User: The target is an Acb2/Tad1 hairpin domain-containing protein, or possibly one domain of it, and the binder is an antibody Fv.

Target sequence: MAHVYEGKPDARQLDTPAPTSRFRPRYRALTDEEKALHDTLKGKAEELEKLFEQVKDGRYKSLAFTSLEQSIMWIVKELTS

Starting antibody: VH: EVQLQQSGAELVKPGASVKLSCTASGFTITDYPMHWVKQRPEQGLEWIGRIDAESGDIKYDPKFQGKATITADTSSNSAYLQLSSLTSEDTAVYYCSRDLLPNLPLYWGQGTLVTVSA VL: DIQMTQSPSSLSASLGGKVTITCKASQDIHNDLAWYQHKPGKGPRLLIHYTSKPYPGIPSRFSGSGSGRDYSFSISNLEPEDIATYYCLQYSSGSTFGGGTKLEIK

Backbone model:
């Protein structure tokens, strides 16, 4: 399970128990180091995609692009959690 | 907050050795490689090497092989630079630093002046 | 080992003006290029990483560009606090500083 979101009380639900769900998304601001890492992750992914484009078209090339996109999605999700 | 506190200035004679220290706070040195950088008044910044205290991996610029020895002590959260067989060319300010990304220093100590004089 | 050639070694410019500094790598460094500001008595300050990405909090008058082996750094709207020595650093394979550029403002 790549992401476990912490729950927080919903302010509009006065007199109700605090939510206990771990699946509610939580927004937070990135630290300066996290912002720089995020910028670099995007840049490196673009560089790798440029190399992928040099390979002949085919089913495996398409799978490679999809796998890269999924990998970046997961690592960015972990970075921002 | 991340801070790197370096040891005080050194005045040493040619042929001697000196050991400089860099104590980290705000992070654990096993989590980030630590770098050493030399700055001479007229020659700018020169990368000496780095240590990964978690793995024990150490890398030096070839210019500093045999001159510099980088070590770390995880119990004191400190990195060290030892310079041997000192000459006037070793007179410089020496900085320690912690990475932002591999090989890319972000946080720096205040610098330690080493003066080699007869 | 990667060599970095930084030009010029010194610059003199007017307040409000613009300066450009270049670095050339001995091989492709894949945009792993940073720019630092160094003032006496302080550790270097990271300005730009990954060729063109300002570190958070860095004023927009500092900029970088380039690719492959050829990289540039510019300071626009020069201010008195910009008096410093500037360095490029490649971090593609180990770490290598350029020779530095001393900036004076007349």
């Amino acid at each position: 399970m790549a992401h476990v979101y912490e729950g927080k009380p919903d302010a509009r639900q006065l007199d109700t128990p605090a939510p206990t769900s771990r699946f509610r998304p939580r927004y937070r601001a990135l630290t300066d180091e996290e912002k720089a890492l995020h910028d670099t992750l995007k840049g490196k992914a673009e560089e790798l995609e440029k190399l992928f484009e040099q390979v002949k078209d085919g089913r495996y090339k398409s799978l490679a692009f999809t796998s890269l996109e999924q990998s970046i999605m997961w690592i960015v999700k972990e970075l921002t959690s | 907050e991340v801070q790197l506190q370096q040891s005080g200035a050194e005045l040493v004679k040619p042929g001697a050795s000196v050991k400089l220290s860099c104590t980290a706070s705000g992070f654990t040195i096993t989590d980030y490689p630590m770098h050493w950088v030399k700055q001479r008044p007229e020659q700018g910044l020169e990368w000496i090497g780095r240590i990964d205290a978690e793995s024990g991996d150490i890398k030096y610029d070839p210019k500093f092989q045999g001159k510099a020895t980088i070590t770390a002590d995880t119990s004191s959260n400190s990195a060290y630079l030892q310079l041997s067989s000192l000459t006037s060319e070793d007179t410089a300010v020496y900085y320690c630093s912690r990475d932002l990304l591999p090989n890319l220093p972000l946080y720096w100590g205040q610098g330690t002046l080493v003066t080699v004089s007869a | 080992d990667i060599q970095m050639t930084q030009s010029p070694s010194s610059l003199s410019a007017s307040l409000g003006g613009k300066v450009t500094i270049t670095c050339k790598a001995s091989q492709d460094i894949h945009n792993d290029l940073a720019w630092y500001q160094h003032k006496p008595g302080k550790g270097p300050r990271l300005l730009i990483h990954y060729t063109s990405k300002p570190y958070p909090g860095i004023p927009s008058r500092f900029s970088g560009s380039g690719s492959g082996r050829d990289y540039s750094f510019s300071i626009s709207n020069l201010e008195p606090e910009d008096i410093a020595t500037y360095y490029c650093l490649q971090y593609s394979s180990g770490s290598t500083f350029g020779g530095g550029t001393k900036l004076e403002i007349k």

Where is the site?

Reply: It is a helical surface running from target D32 to E47, with acidic side chains around A36, T40, G43 and K44. All structures and binding changes here are computed, not measured. Antibody residues are labelled heavy or light and numbered sequentially along each chain; unlabelled residues are the target's.

User: The first round makes heavy L100T and L101Q in CDR-H3. The first leucine rests against E33 and A36, the second against T40. What's the predicted effect on binding?

Reply: Positive, so this becomes the parent sequence. Heavy T100 hydrogen-bonds to E33, while heavy Q101 lies against L37 and hydrogen-bonds to T40 and the A36 backbone. Both probably satisfy polar groups that leucine can only cover, though their shares can't be separated.

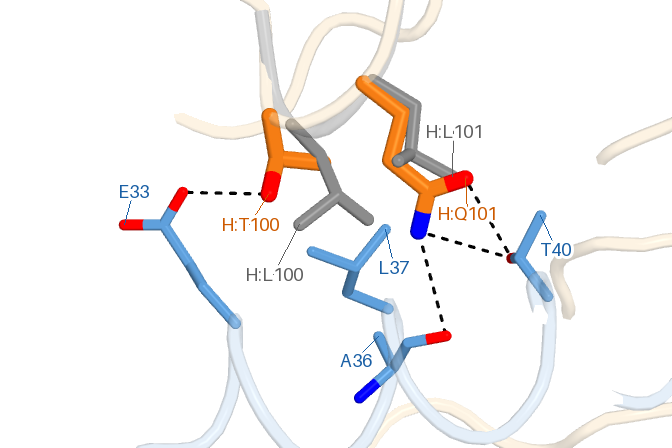
Heavy L100T and L101Q beside E33, A36, L37 and T40, with old side chains gray, new ones orange and target residues blue. The close-ups each come from a single predicted structure, whose polar contacts are dashed; the discussion ignores those that don't recur across predictions.

User: Next come heavy R98I, heavy Y107F and light Y55I. The arginine forms a salt bridge with E33, heavy Y107 hydrogen-bonds to it, and light Y55 covers target D32 and A36. Does the variant gain or lose affinity?

Reply: It is predicted to lose a great deal, with no reliable bound arrangement. Removing a charge and a hydroxyl from around E33 may be responsible, as may losing the light-chain ring.

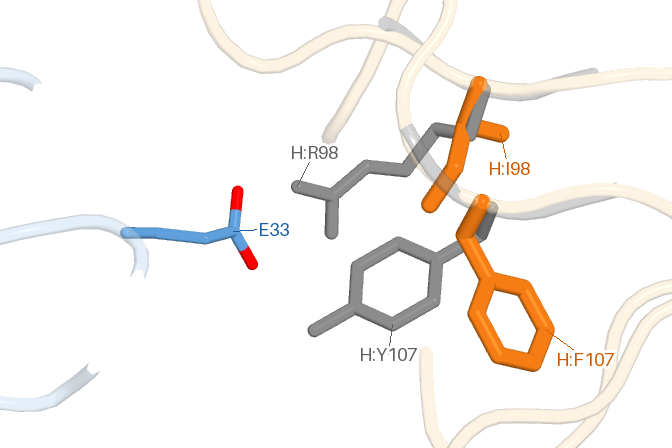
Heavy R98I and Y107F near E33, overlaid on the parent's pose.

User: How would binding shift with light H30G and Y50F? The histidine grazes K44; the tyrosine lies on G43 and K44 and hydrogen-bonds to the G43 backbone.

Reply: It is expected to strengthen, and both changes join the parent. Light G30 makes no lasting contact, while light F50 gives up the hydrogen bond but also reaches T40. Glycine leaves the helix surface open at G43, which plausibly suits a flat, nonpolar ring, though either change could supply the gain.

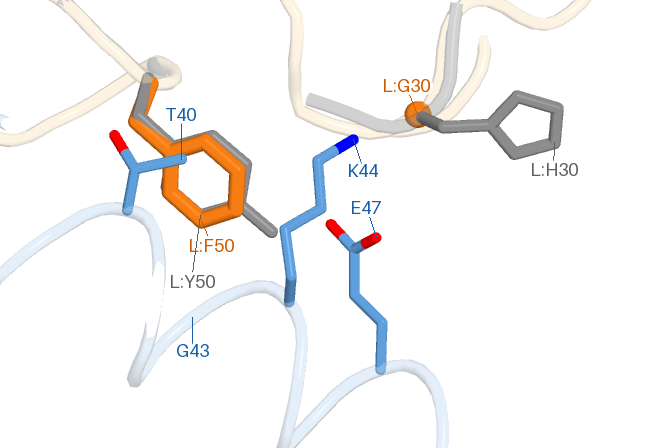
Light Y50F and H30G near T40, G43, K44 and E47, with the old binder overlaid on the new pose.

User: Light P56 touches target D32 and K35, while light S93 has no steady partner. Is light P56A with S93R an upgrade or a downgrade?

Reply: Neither; it is a predicted sideways move, and the parent stays. Alanine keeps target D32 but loses K35, and the arginine finds no partner. Light H49 gains a hydrogen bond to D39, perhaps offsetting the loss.

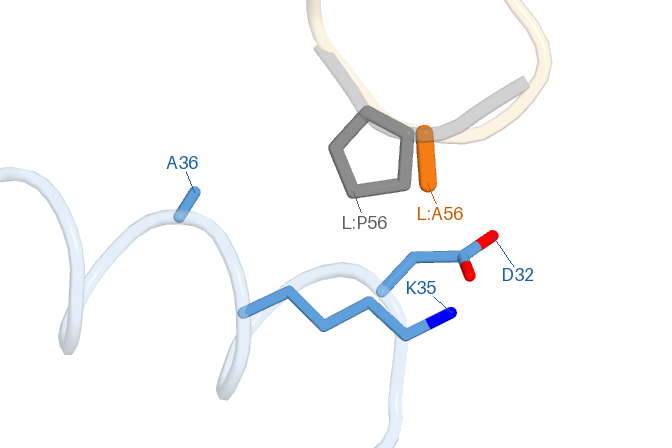
Light P56A beside target D32, K35 and A36.

User: Heavy Y32 skims E33, heavy Q101 bonds to A36 and T40, and light F50 covers T40, G43 and K44. After heavy Y32F, heavy Q101T and light F50D, how well does it bind?

Reply: Far less well, the prediction says, and no convincing pose emerges. Threonine may be too short to replace glutamine's bonds, and aspartate puts a charge where a ring lay against the helix.

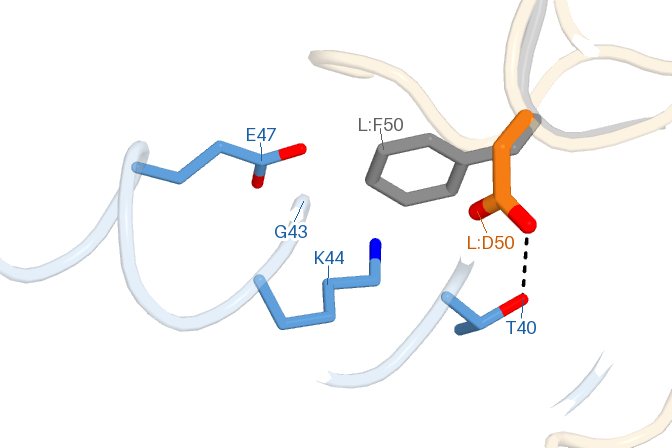
Light F50D beside T40, G43, K44 and E47.

User: I need something at least as good as the parent. Does light Y55W with P56A clear that bar? The tyrosine touches target D32 and A36, the proline target D32 and K35.

Reply: Yes, it roughly matches the parent in predicted binding, but doesn't replace it. Tryptophan extends to E33, while alanine again loses K35. A larger ring appears to fit here.

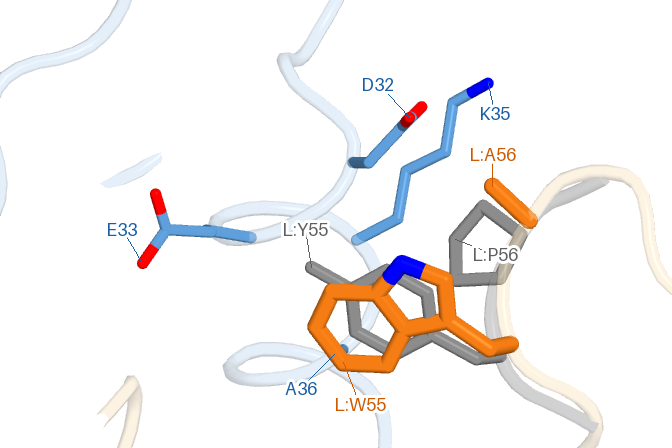
Light Y55W and P56A beside target D32, E33, K35 and A36.

User: Now light P56A, at the proline on target D32 and K35, comes with light S92K, at a serine with no stable contact. The predicted effect?

Reply: Neutral, so neither is kept. The lysine finds no partner, alanine retains only target D32, and light H49 again bonds to D39. The K35 contact seems dispensable.

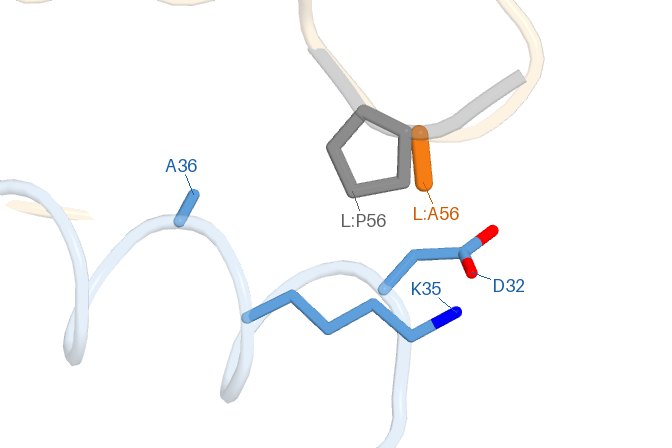
Light P56A near target D32, K35 and A36.

User: Heavy L106 sits against E33, and light Y55 against target D32 and A36. Does heavy L106N with light Y55N gain or lose affinity?

Reply: It loses heavily in the prediction, with no dependable pose. Small, polar asparagines probably can't replace the surface that the leucine and ring bury.

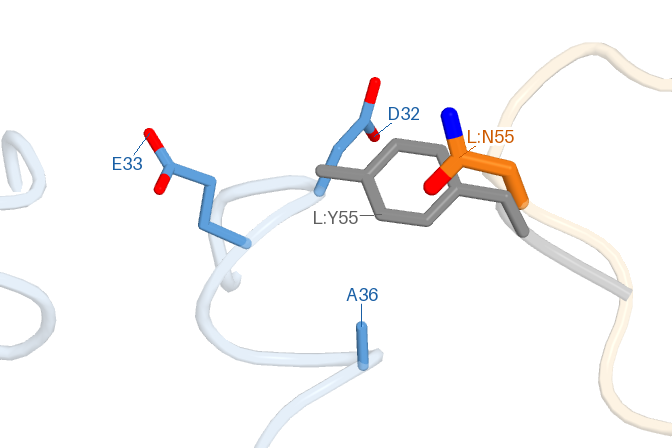
Light Y55N near target D32, E33 and A36, overlaid on the parent's pose.

User: How would binding shift with heavy Y107F and light P56H? The tyrosine currently rests on E33, the proline on target D32 and K35.

Reply: It would likely weaken. Phenylalanine still touches E33, and histidine keeps target D32 while hydrogen-bonding to K35, so the contacts don't explain the decline.

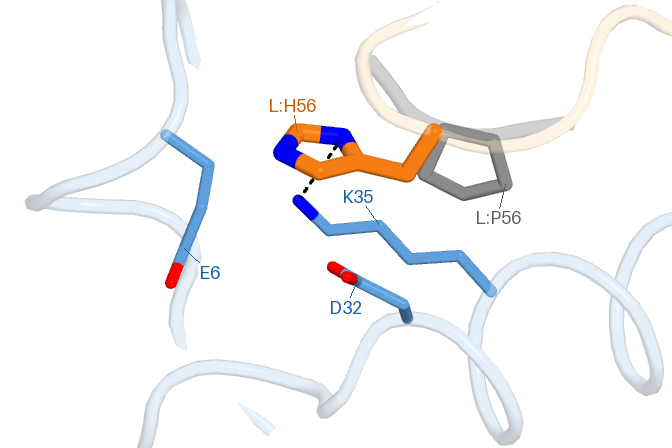
Light P56H near target E6, D32 and K35, with the old binder overlaid on the new pose.

User: Heavy Y32T and R98V replace a glancing contact with E33 and the salt bridge to it. Upgrade or downgrade?

Reply: A predicted downgrade. Neither new side chain holds on to the target. The salt bridge is the likelier loss, since valine can neither reach nor neutralize the carboxylate.

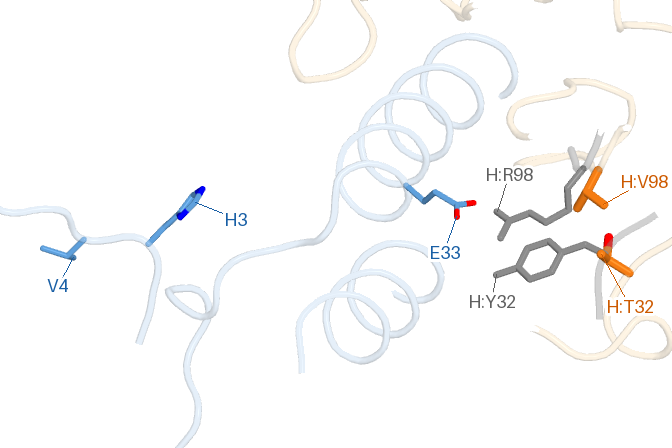
Heavy Y32T and R98V near target H3, V4 and E33.

User: Heavy D31 has no steady contact, heavy Q101 bonds to A36 and T40, and light F50 lies over G43. After heavy D31L, heavy Q101Y and light F50Y, how well does it bind?

Reply: Probably far less well; the complex can't be placed with confidence. The starting antibody accommodates light Y50, so suspicion falls more on heavy Y101, whose bulky ring may not fit where glutamine does.

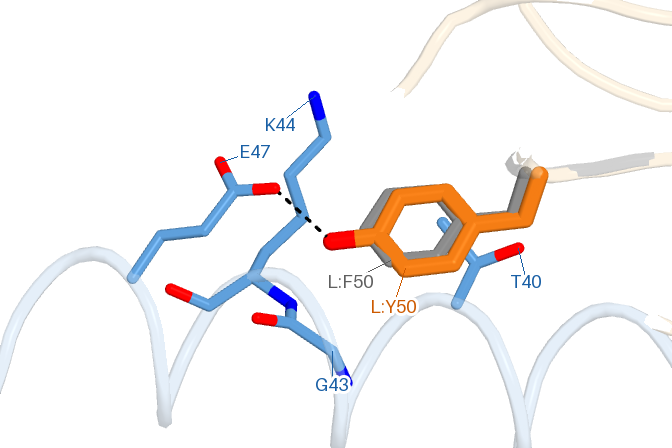
Light F50Y beside T40, G43, K44 and E47.

User: Does heavy D31T with light F50D and Y55D at least equal the parent? Heavy D31 has no regular partner, while the rings cover G43 and A36 and their neighbors.

Reply: No, it is predicted to fall far short, without a credible pose. Both rings give way to negative charges near an already acidic surface, probably costing packing and adding repulsion.

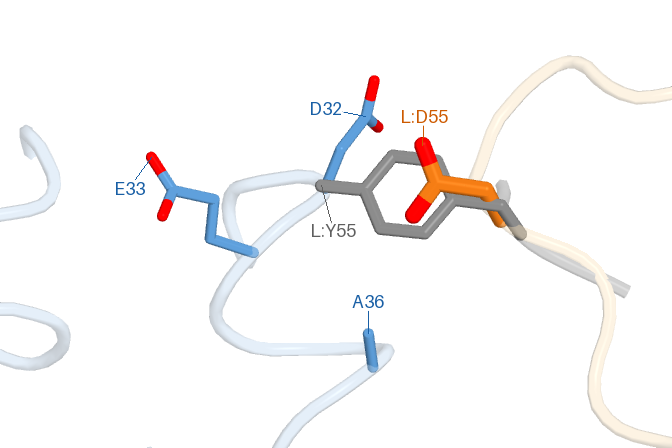
Light Y55D near target D32, E33 and A36, overlaid on the parent's pose.

User: Heavy D31G changes that same unpartnered aspartate, and heavy T100I the threonine bonded to E33. What's the predicted effect?

Reply: Negative. Glycine makes no steady contact, and isoleucine touches E33 without hydrogen-bonding. That suggests the threonine's hydroxyl matters, although the glycine could also alter its loop.

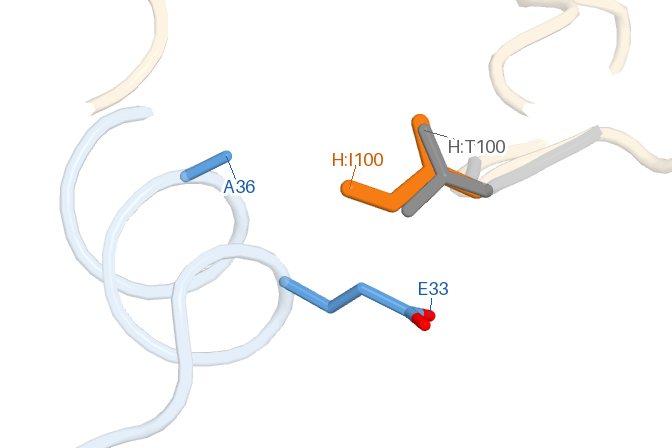
Heavy T100I beside E33 and A36.

User: Heavy Y32F, T100V and Y107I all concern E33, which heavy Y32 brushes, heavy T100 bonds to and heavy Y107 leans on. Is affinity gained or lost?

Reply: Lost, by the prediction. Phenylalanine still brushes E33, isoleucine loses contact, and valine touches without bonding. Valine is nearly threonine's shape, which again points to the hydroxyl, though the missing heavy Y107 ring may contribute.

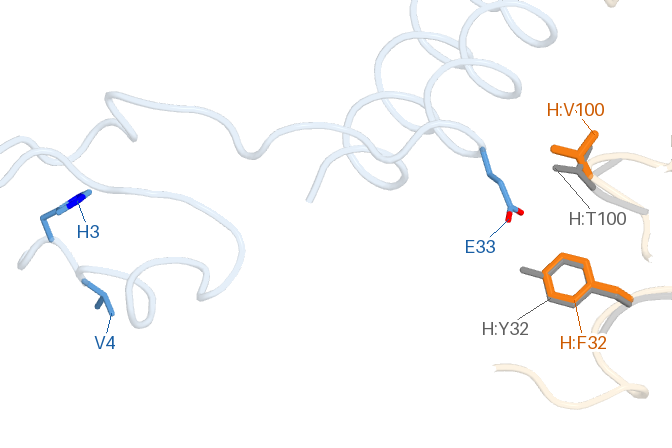
Heavy T100V and Y32F near target H3, V4 and E33.

User: How would binding shift with heavy T100K and L106F? The threonine hydrogen-bonds to E33 and the leucine nestles against it.

Reply: It would likely weaken sharply, with no trustworthy pose. Lysine might seem a natural partner for glutamate, but heavy R98 already fills that role, and two larger side chains may overcrowd the spot.

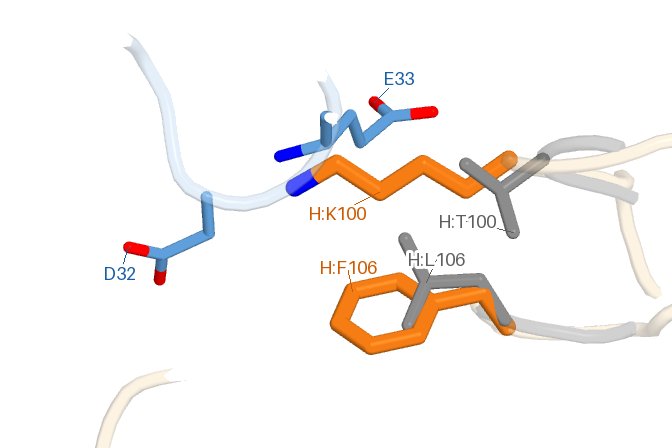
Heavy T100K and L106F near target D32 and E33, overlaid on the parent's pose.

User: Light D32 forms a salt bridge with K44, light K53 touches D39, and light Y55 covers target D32 and A36. Is light D32E with K53G and Y55I an upgrade or a downgrade?

Reply: A large predicted downgrade, with the pose left uncertain. Glutamate keeps the charge but changes its reach, glycine removes a positive side chain beside D39, and isoleucine lacks the ring's broad face. Any of these could contribute.

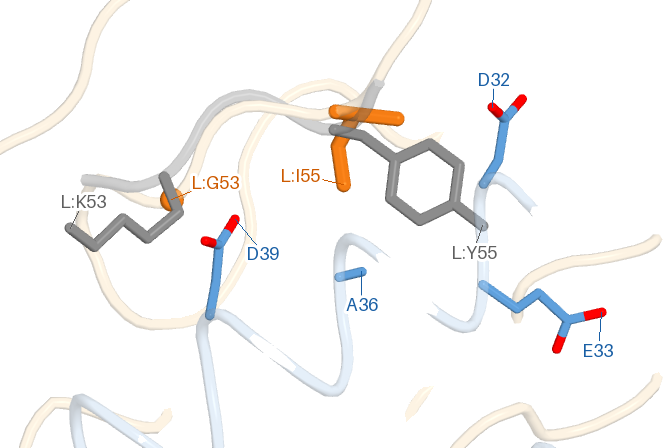
Light Y55I and K53G near target D32, E33, A36 and D39, overlaid on the parent's pose.

User: Heavy E54 and D99 make no steady contact, while light Y55 lies on target D32 and A36. After heavy E54K, heavy D99Q and light Y55W, how well does it bind?

Reply: Probably better than before, and all three enter the parent. Tryptophan adds contact with E33, while neither heavy-chain replacement settles on the target. Light Y55W makes no clear difference when paired with P56A, so shedding negative charge may be helping at a distance, but nothing isolates that.

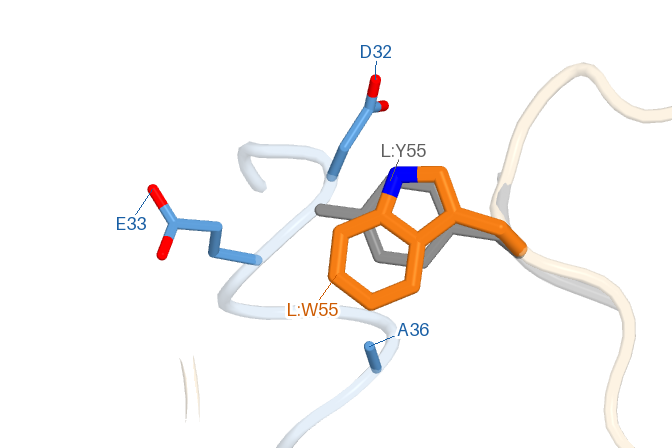
Light Y55W beside target D32, E33 and A36.

User: Does heavy Q101Y with light W55R at least match this parent? The glutamine bonds to A36 and T40, and the tryptophan spans target D32, E33 and A36.

Reply: No, its predicted binding falls far short, and no clear pose forms. Tyrosine may again crowd the glutamine's place, and arginine, despite its complementary charge, may cover A36 poorly.

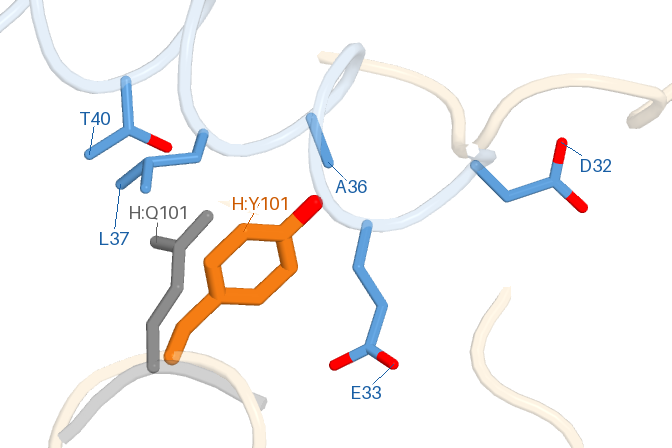
Heavy Q101Y near target D32, E33, A36, L37 and T40, overlaid on the parent's pose.

User: Which design is best overall?

Reply: The one carrying heavy E54K, D99Q, L100T and L101Q with light H30G, Y50F and Y55W. It is predicted to bind far better than the start, with moderate confidence in the interface.

Final antibody: VH: EVQLQQSGAELVKPGASVKLSCTASGFTITDYPMHWVKQRPEQGLEWIGRIDAKSGDIKYDPKFQGKATITADTSSNSAYLQLSSLTSEDTAVYYCSRQTQPNLPLYWGQGTLVTVSA VL: DIQMTQSPSSLSASLGGKVTITCKASQDIGNDLAWYQHKPGKGPRLLIHFTSKPWPGIPSRFSGSGSGRDYSFSISNLEPEDIATYYCLQYSSGSTFGGGTKLEIK

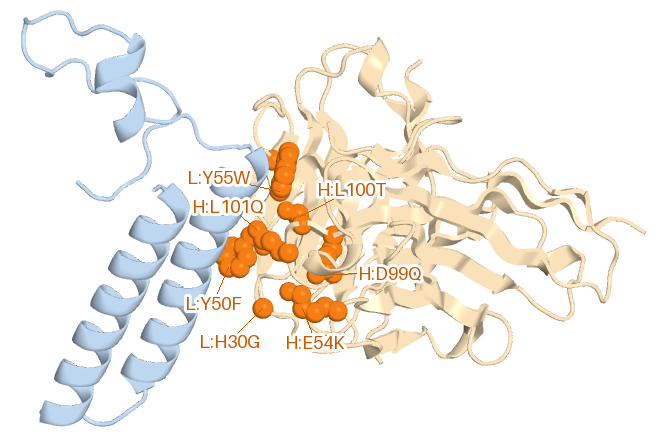
The whole final complex, with the target pale blue, the binder pale orange and side chains that differ from the start as orange spheres.

User: What does this target want from a binder?

Reply: The predictions favor surrounding E33 with a positive charge at heavy R98, hydroxyls at heavy T100 and Y107, and moderate nonpolar bulk at heavy L106. A slender amide at heavy Q101 suits T40 and the A36 backbone.

On the light chain, they favor aromatic rings: light F50 over G43, and light W55 or Y55 over A36. Light D32 pairs with K44, light N31 bonds to E47, and light K53 lies against D39. Light P56 tolerates alanine, and positive charges added at light 92 or 93 show no clear benefit.

They disfavor stripping E33 of its polar partners, replacing heavy Q101 with tyrosine or threonine, and trading either light-chain ring for a smaller or charged side chain. Since every round combines changes, these preferences for individual positions remain inferences.